Minibinder designs against the peptidase M23 domain-containing protein of Scardovia wiggsiae

Target sequence: MVPSAACAAPSCTAEYGWPVKGYSGSSPEIIQRFKAPTKPWLSGHRGVDIRAEPGTLLYAPSDGIISFAGVVAGKNVVSITHSKGRISTFEPAQTGLAVKTHVKKGQEIGWVEGGSDHCRDICVQWGIKTGEKSYLDPEILVSRKTVVLKPVDGG

Starting binder sequence: GYIESEASDNFVNLSYEPNQARIERDEDDNYELLVKFDGEHFIFELTREQGELIWDIMLAIYEALQ

This is the structural model for those sequences.
């Protein structure tokens, strides 16, 4: 099925969208950006913190399957497993959807609520885990500056 | 400075804050390069030749860091 005339804007055709709606169609406010550790003993920041109050609705960033919903070390976490081995996590978050529910990009999946180790009442953290210890900066996936590399040839 | 690195059969990831480069390949050898550089975010869709070259370079860097 070829996507078509329903939406022509680049953000509508991107594989990922923001899980929180911004003001008046803009991007949501980022309180703290992704930061890979600068030293081996530091943890860095493995996602982006998006301004959100308790009750703020959450939307699936991309197609996937709800793969976790529960409490981990006092933190309320919802996870969606996407294609290419990418796993979105949201903290603090709750969902009324059962684990293994299929969701589509932009589908309402839950809301901001519950325990968190740093997003107390002012944000939700969105992380994208891509390996045992690898995380991808979510802004790369939503910003979508698609570039086709041209070969360098002698002319 | 500290380069955080990880590699598997289908990706190589190199992060040197504030920048990140991650090359991915699928089962059909289609390659995509994801880059965070100087506050900007890029997805490069690569030909197979471009992908193989960049993959080899990034993997060599990864191996040198081990």
């Amino acid at each position: 099925m070829v996507p078509s005339a329903a939406c022509a804007a680049p953000s509508c055709t991107a594989e990922y969208g923001w899980p929180v709606k911004g003001y008046s169609g803009s991007s949501p406010e980022i309180i703290q950006r992704f930061k890979a550790p600068t030293k081996p003993w530091l943890s860095g920041h493995r996602g982006v913190d998006i301004r959100a109050e308790p009750g703020t609705l959450l939307y699936a960033p991309s197609d996937g399957i709800i793969s976790f919903a529960g409490v981990v070390a006092g933190k309320n976490v919802v996870s969606i497993t996407h294609s290419k081995g990418r796993i979105s996590t949201f903290e603090p978050a709750q969902t009324g959807l059962a684990v293994k529910t299929h969701v589509k990009k932009g589908q309402e999946i839950g809301w901001v609520e519950g325990g968190s180790d740093h997003c107390r009442d002012i944000c939700v953290q969105w992380g994208i885990k891509t390996g045992e210890k690898s995380y991808l900066d979510p802004e790369i996936l939503v910003s979508r500056k698609t570039v086709v590399l041209k070969p360098v040839d002698g002319g | 400075g500290y380069i955080e690195s990880e590699a598997s059969d289908n990706f190589v990831n190199l992060s040197y804050e504030p920048n990140q480069a991650r090359i991915e390949r699928d089962e059909d050898d289609n390659y995509e390069l994801l880059v965070k550089f100087d506050g900007e975010h890029f997805i490069f869709e690569l030909t197979r030749e471009q992908g193989e070259l960049i993959w080899d370079i990034m993997l060599a860097i990864y191996e040198a860091l081990q």

None of these binders has been made or assayed; all structures and binding effects are predictions.

1. L34M leaves predicted affinity about unchanged, so the starting design remains the baseline. On binder strand 4, leucine and methionine both rest against target L136 and I140. This hydrophobic patch appears to accept either nonpolar side chain, as their similar sizes would suggest.

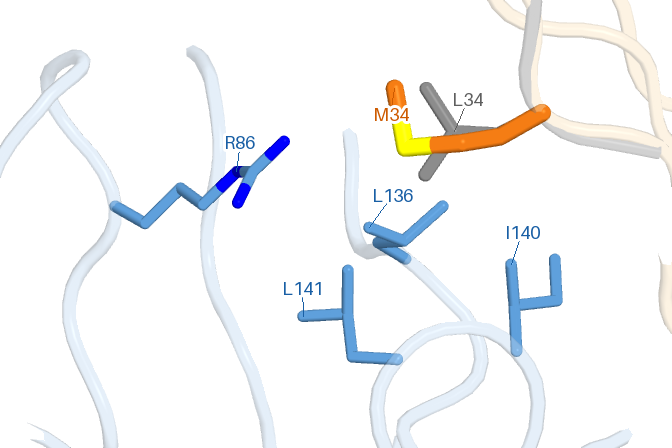
Binder L34M, with the old side chain in gray, the new one in orange, and target R86, L136, I140 and L141 in blue. These views use one predicted model apiece and draw its polar contacts as dashes; the description keeps to bonds found in a majority of the models.

2. E6S/H41S is predicted to be harmless, but offers no gain and is not kept. On binder strand 1, E6 hydrogen-bonds to the target backbone from E132 to S134, whereas the shorter serine only grazes S134. On strand 5, binder H41 lies against target E139, I140 and S143; serine keeps the I140 contact and bonds to S143 through its own backbone.

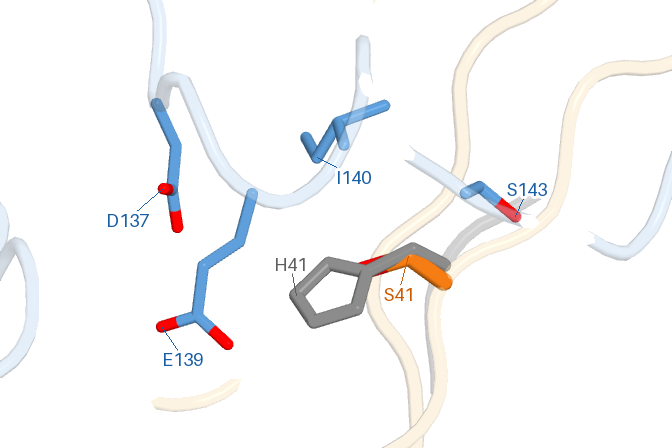
Binder H41S, one substitution of the pair, beside target D137, E139, I140 and S143.

3. H41S alone also performs on a par with the baseline in silico and is set aside. The serine again touches target I140 and makes a backbone hydrogen bond to S143, which may offset the lost ring contacts. Comparison with design 2 suggests that the hydrogen bonds of binder E6 add little net benefit.

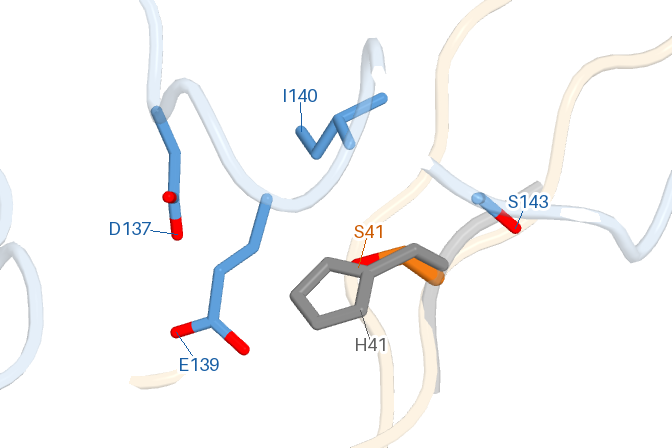
Binder H41S on its own, near target D137, E139, I140 and S143.

4. With V35Y, predicted affinity holds steady and the baseline stays. Valine and tyrosine at this strand 4 position each make only glancing contact with target I140, so the added bulk finds no new target surface.

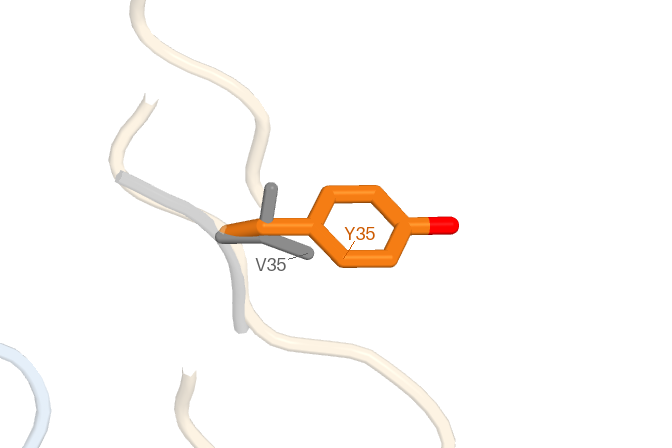
Binder V35Y, with no target residue near enough to draw.

5. Q20M/H41I underperforms in silico and is dropped. In the baseline, binder Q20 on strand 3 hydrogen-bonds to the backbone of target Y135, and binder H41 meets target E139, I140 and S143. The variant has no reliably modelled pose. Methionine lacks glutamine's amide, so losing that bond is a plausible cost, but the isoleucine could also be responsible.

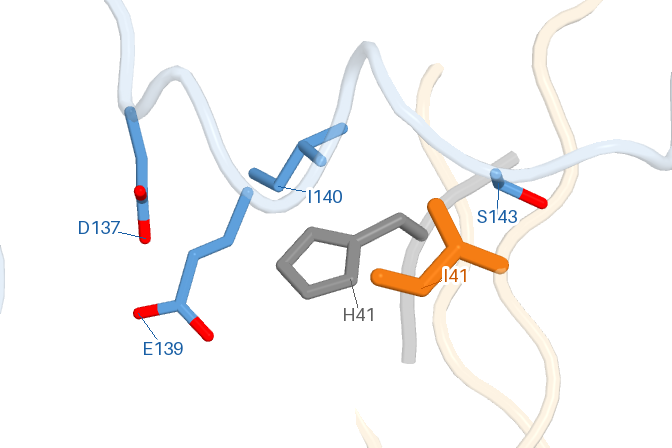
Binder H41I with target D137, E139, I140 and S143.

6. E24D is predicted to be neutral and is not carried forward. The shorter acid on strand 3 preserves the salt bridge to target R86, suggesting that this charge pair tolerates a change in reach. Some hydrogen bonds to the target backbone disappear elsewhere, including the one from binder Q20, which makes that bond a doubtful sole explanation for design 5.

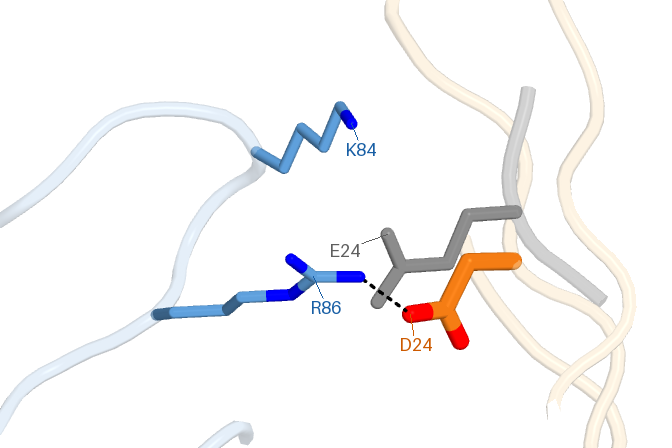
Binder E24D next to target K84 and R86.

7. E17G/H41Y increases predicted affinity and becomes the baseline. In a binder loop, glycine gives up the glutamate's contacts with target K35 and T38 but bonds to A36 backbone to backbone. Binder Y41 keeps the histidine's packing partners and adds a hydrogen bond to target E139, whose carboxylate suits a tyrosine hydroxyl. Elsewhere, binder N13, Q20 and I43 gain contacts with target S134, L136 and R144, respectively. Neither substitution can be credited alone.

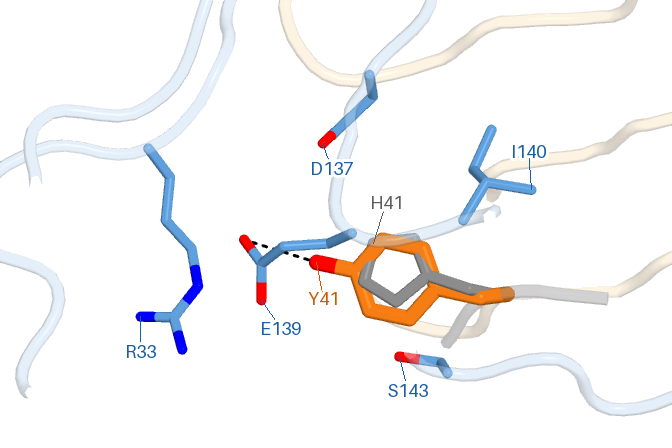
Binder H41Y among target R33, D137, E139, I140 and S143.

8. E24R/K36R is predicted to be very harmful and is rejected. In the baseline, binder E24 pairs with target R86, while binder K36 on strand 4 pairs with target D137, touches I140 and bonds to the F34 backbone. The variant cannot be placed with confidence. Arginine at 24 would face the target's positive K84 and R86, making repulsion a likely cause, though the bulkier arginine at 36 may contribute.

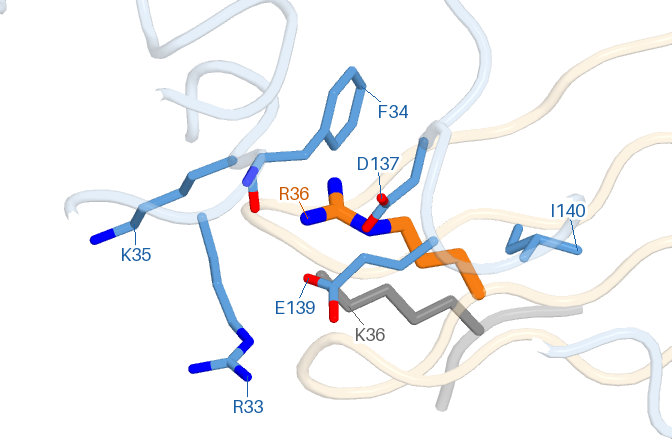
Binder K36R laid onto the baseline pose, near target F34, D137, E139 and I140.

9. N13L sharply decreases predicted affinity, so asparagine stays. Binder N13 on strand 2 sits against target S134, and the leucine variant yields no dependable pose. A small polar amide probably suits this serine better than a branched hydrocarbon does, but that contact hardly explains so large a loss.

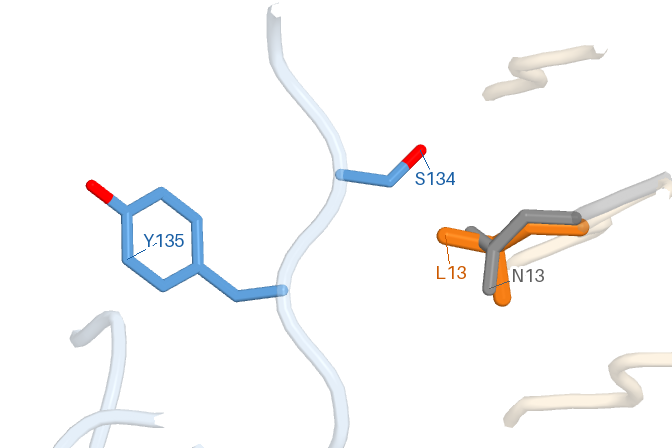
Binder N13L overlaid on the baseline pose, beside target S134 and Y135.

10. R22Y outperforms the baseline in silico and is carried forward. On strand 3, arginine touches target T130 and hydrogen-bonds to its side chain and backbone. Tyrosine retains the contact and the side-chain bond while also lying against target L136, and binder N13 gains a hydrogen bond to target S134. A ring tipped with a hydroxyl seems well matched to this partly nonpolar, partly polar surface.

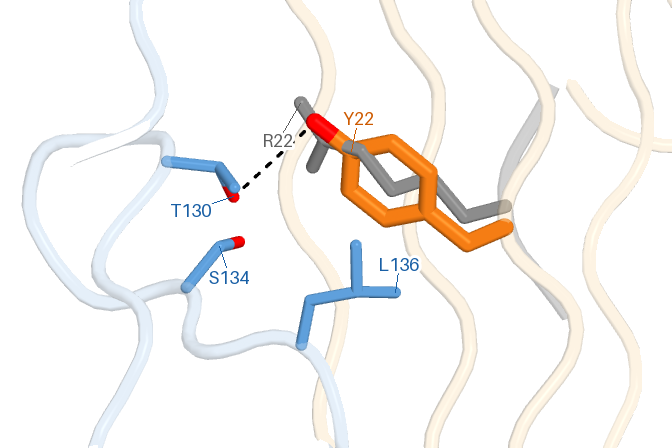
Binder R22Y with target T130, S134 and L136.

11. Y22L/I43Y underperforms by a wide margin in silico and is discarded. Baseline Y22 engages target T130 and L136. Binder I43 on strand 5 nestles against target I140 and R144, and its backbone pairs with that of target K145 and V147. With no trustworthy pose for the variant, the cause could be the missing tyrosine at 22, crowding at 43, or both.

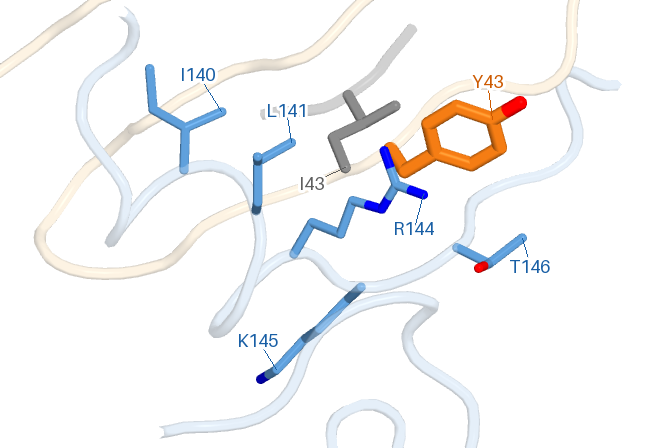
Binder I43Y near target I140, L141, R144, K145 and T146.

12. Predicted affinity decreases with Y2D/I43V, and the baseline stands. Binder Y2, in the N-terminal loop, spreads across target P37, T38, K39 and P40, whereas aspartate makes only a backbone hydrogen bond to T38. Valine at 43 preserves the strand pairing but loses the contacts with target I140 and R144. Aromatic rings stack well on prolines, and isoleucine reaches further than valine, so either loss of packing could matter.

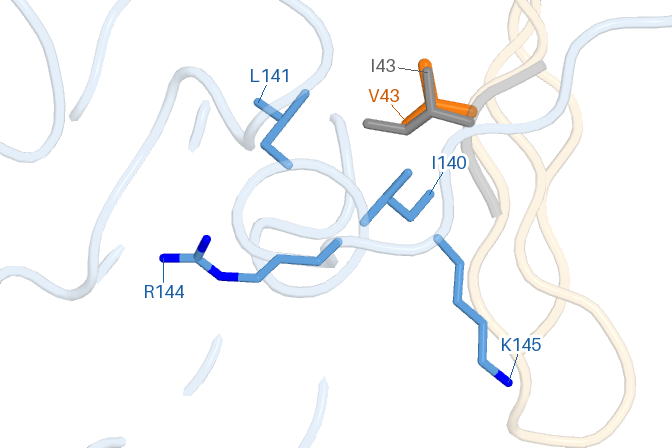
Binder I43V beside target I140, L141, R144 and K145.

13. Y22L alone is predicted to be strongly harmful and is not kept. No reliable pose emerges, but leucine cannot hydrogen-bond to target T130 through its side chain as arginine and tyrosine both can, so the position seems to need reach and a polar tip. This substitution is enough to account for design 11, leaving the effect of I43Y unknown.

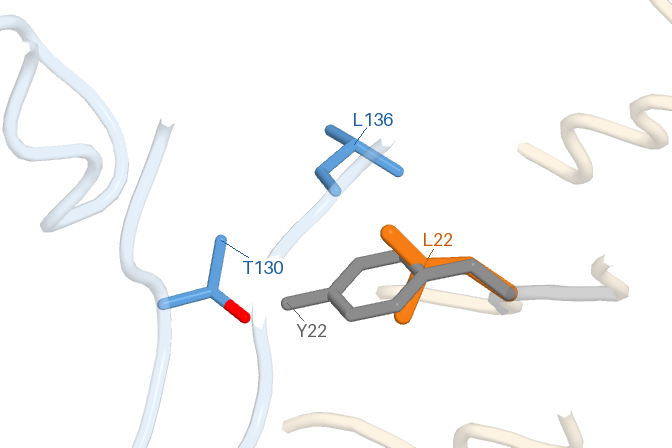
Binder Y22L placed on the baseline pose, with target T130 and L136.

14. Y41T greatly decreases predicted affinity, so tyrosine is retained. The variant's placement is uncertain, but threonine is probably too short to reproduce the tyrosine's bond to target E139 and its packing against E139 and I140. Size is an incomplete explanation, since serine is a harmless replacement for histidine in design 3. The changed baseline may matter, as may the beta-branching that threonine shares with the isoleucine of design 5.

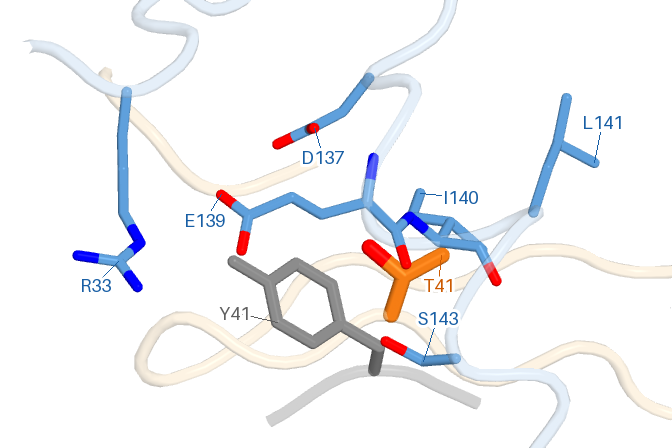
Binder Y41T superimposed on the baseline pose, near target D137, E139, I140 and S143.

15. K36S brings a large increase in predicted affinity and joins the baseline. Serine gives up the lysine's salt bridge to target D137 but still touches I140. On the neighbouring strand, binder Y41 gains a backbone hydrogen bond to target K145, and binder F42 gains contact with the same residue. The smaller side chain may let strand 5 settle against the target, while the salt bridge may not have repaid the cost of immobilizing and desolvating a lysine.

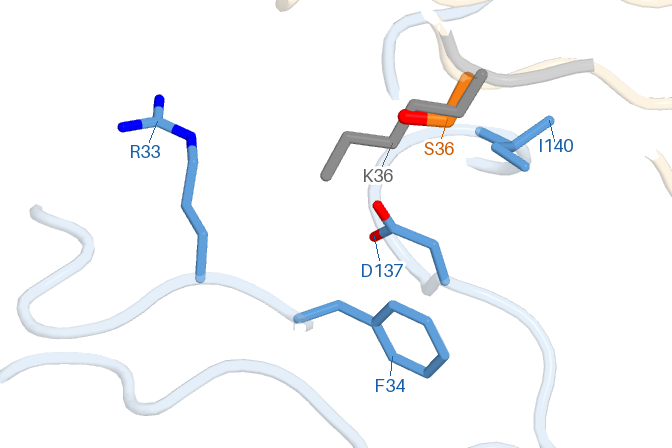
Binder K36S with target R33, F34, D137 and I140.

16. P18K underperforms in silico and is left out. This binder loop proline only brushes target F34, K35 and D137, and lysine is similarly peripheral to F34 and K35, so direct contacts explain little. The backbone bond between binder Y41 and target K145 is lost, although new packing appears elsewhere. A looser loop, or a positive charge near target K35, may be the cause.

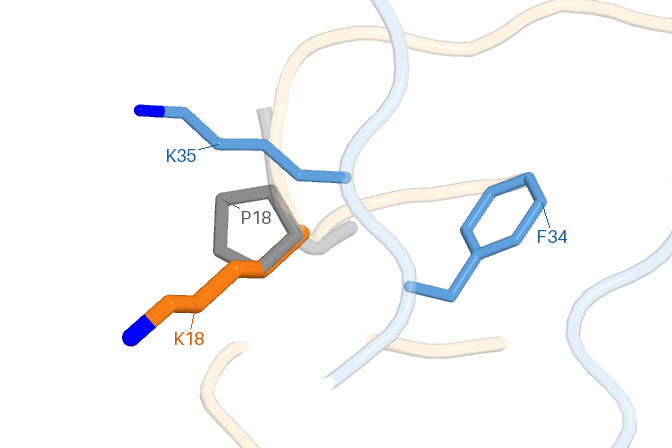
Binder P18K near target F34 and K35.

The best design overall is design 15, which carries E17G/R22Y/K36S/H41Y. It far outperforms the starting binder in silico, and its interface is modelled with confidence.

Final binder sequence: GYIESEASDNFVNLSYGPNQAYIERDEDDNYELLVSFDGEYFIFELTREQGELIWDIMLAIYEALQ

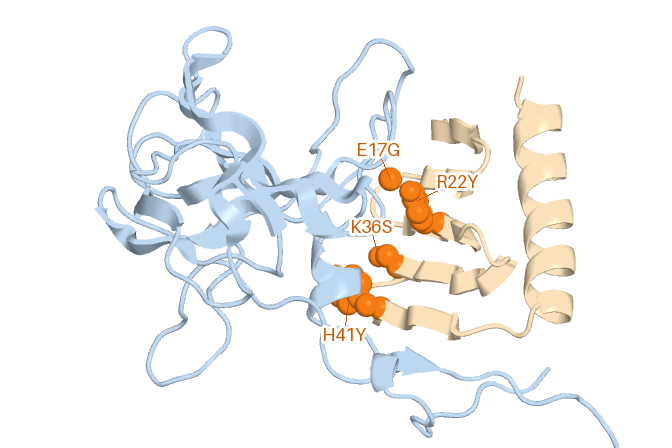
The final complex, with the target in pale blue, the binder in pale orange, and side chains that differ from the start as orange spheres.

The predictions favor a binder that pairs a strand with target K145 to V147, here through the backbones of binder Y41, I43 and E45. Nonpolar side chains accompany that pairing: binder L34 and I43 meet target I140, and binder F42, F44 and L46 cover target V147 and L149. Methionine serves as well as leucine at 34.

The clearest predicted preferences in the binder are for tyrosine at 22, spanning target T130 and L136, for a small serine over lysine at 36, and for asparagine over leucine at 13. Tyrosine at 41, reaching target E139, is also favored, though its gain comes together with glycine at 17. An acid of either length at 24 suits target R86, while positions 6 and 35 tolerate the substitutions tried.

The predictions argue against leucine at binder position 13 or 22, threonine at 41 and lysine at 18. They also disfavor Q20M/H41I, E24R/K36R and Y2D/I43V, each assessed only as a pair. The cautious choice is therefore to keep a polar Q20, a negative charge at 24, an aromatic Y2 on the target's P37 to P40 loop, and the full isoleucine at 43.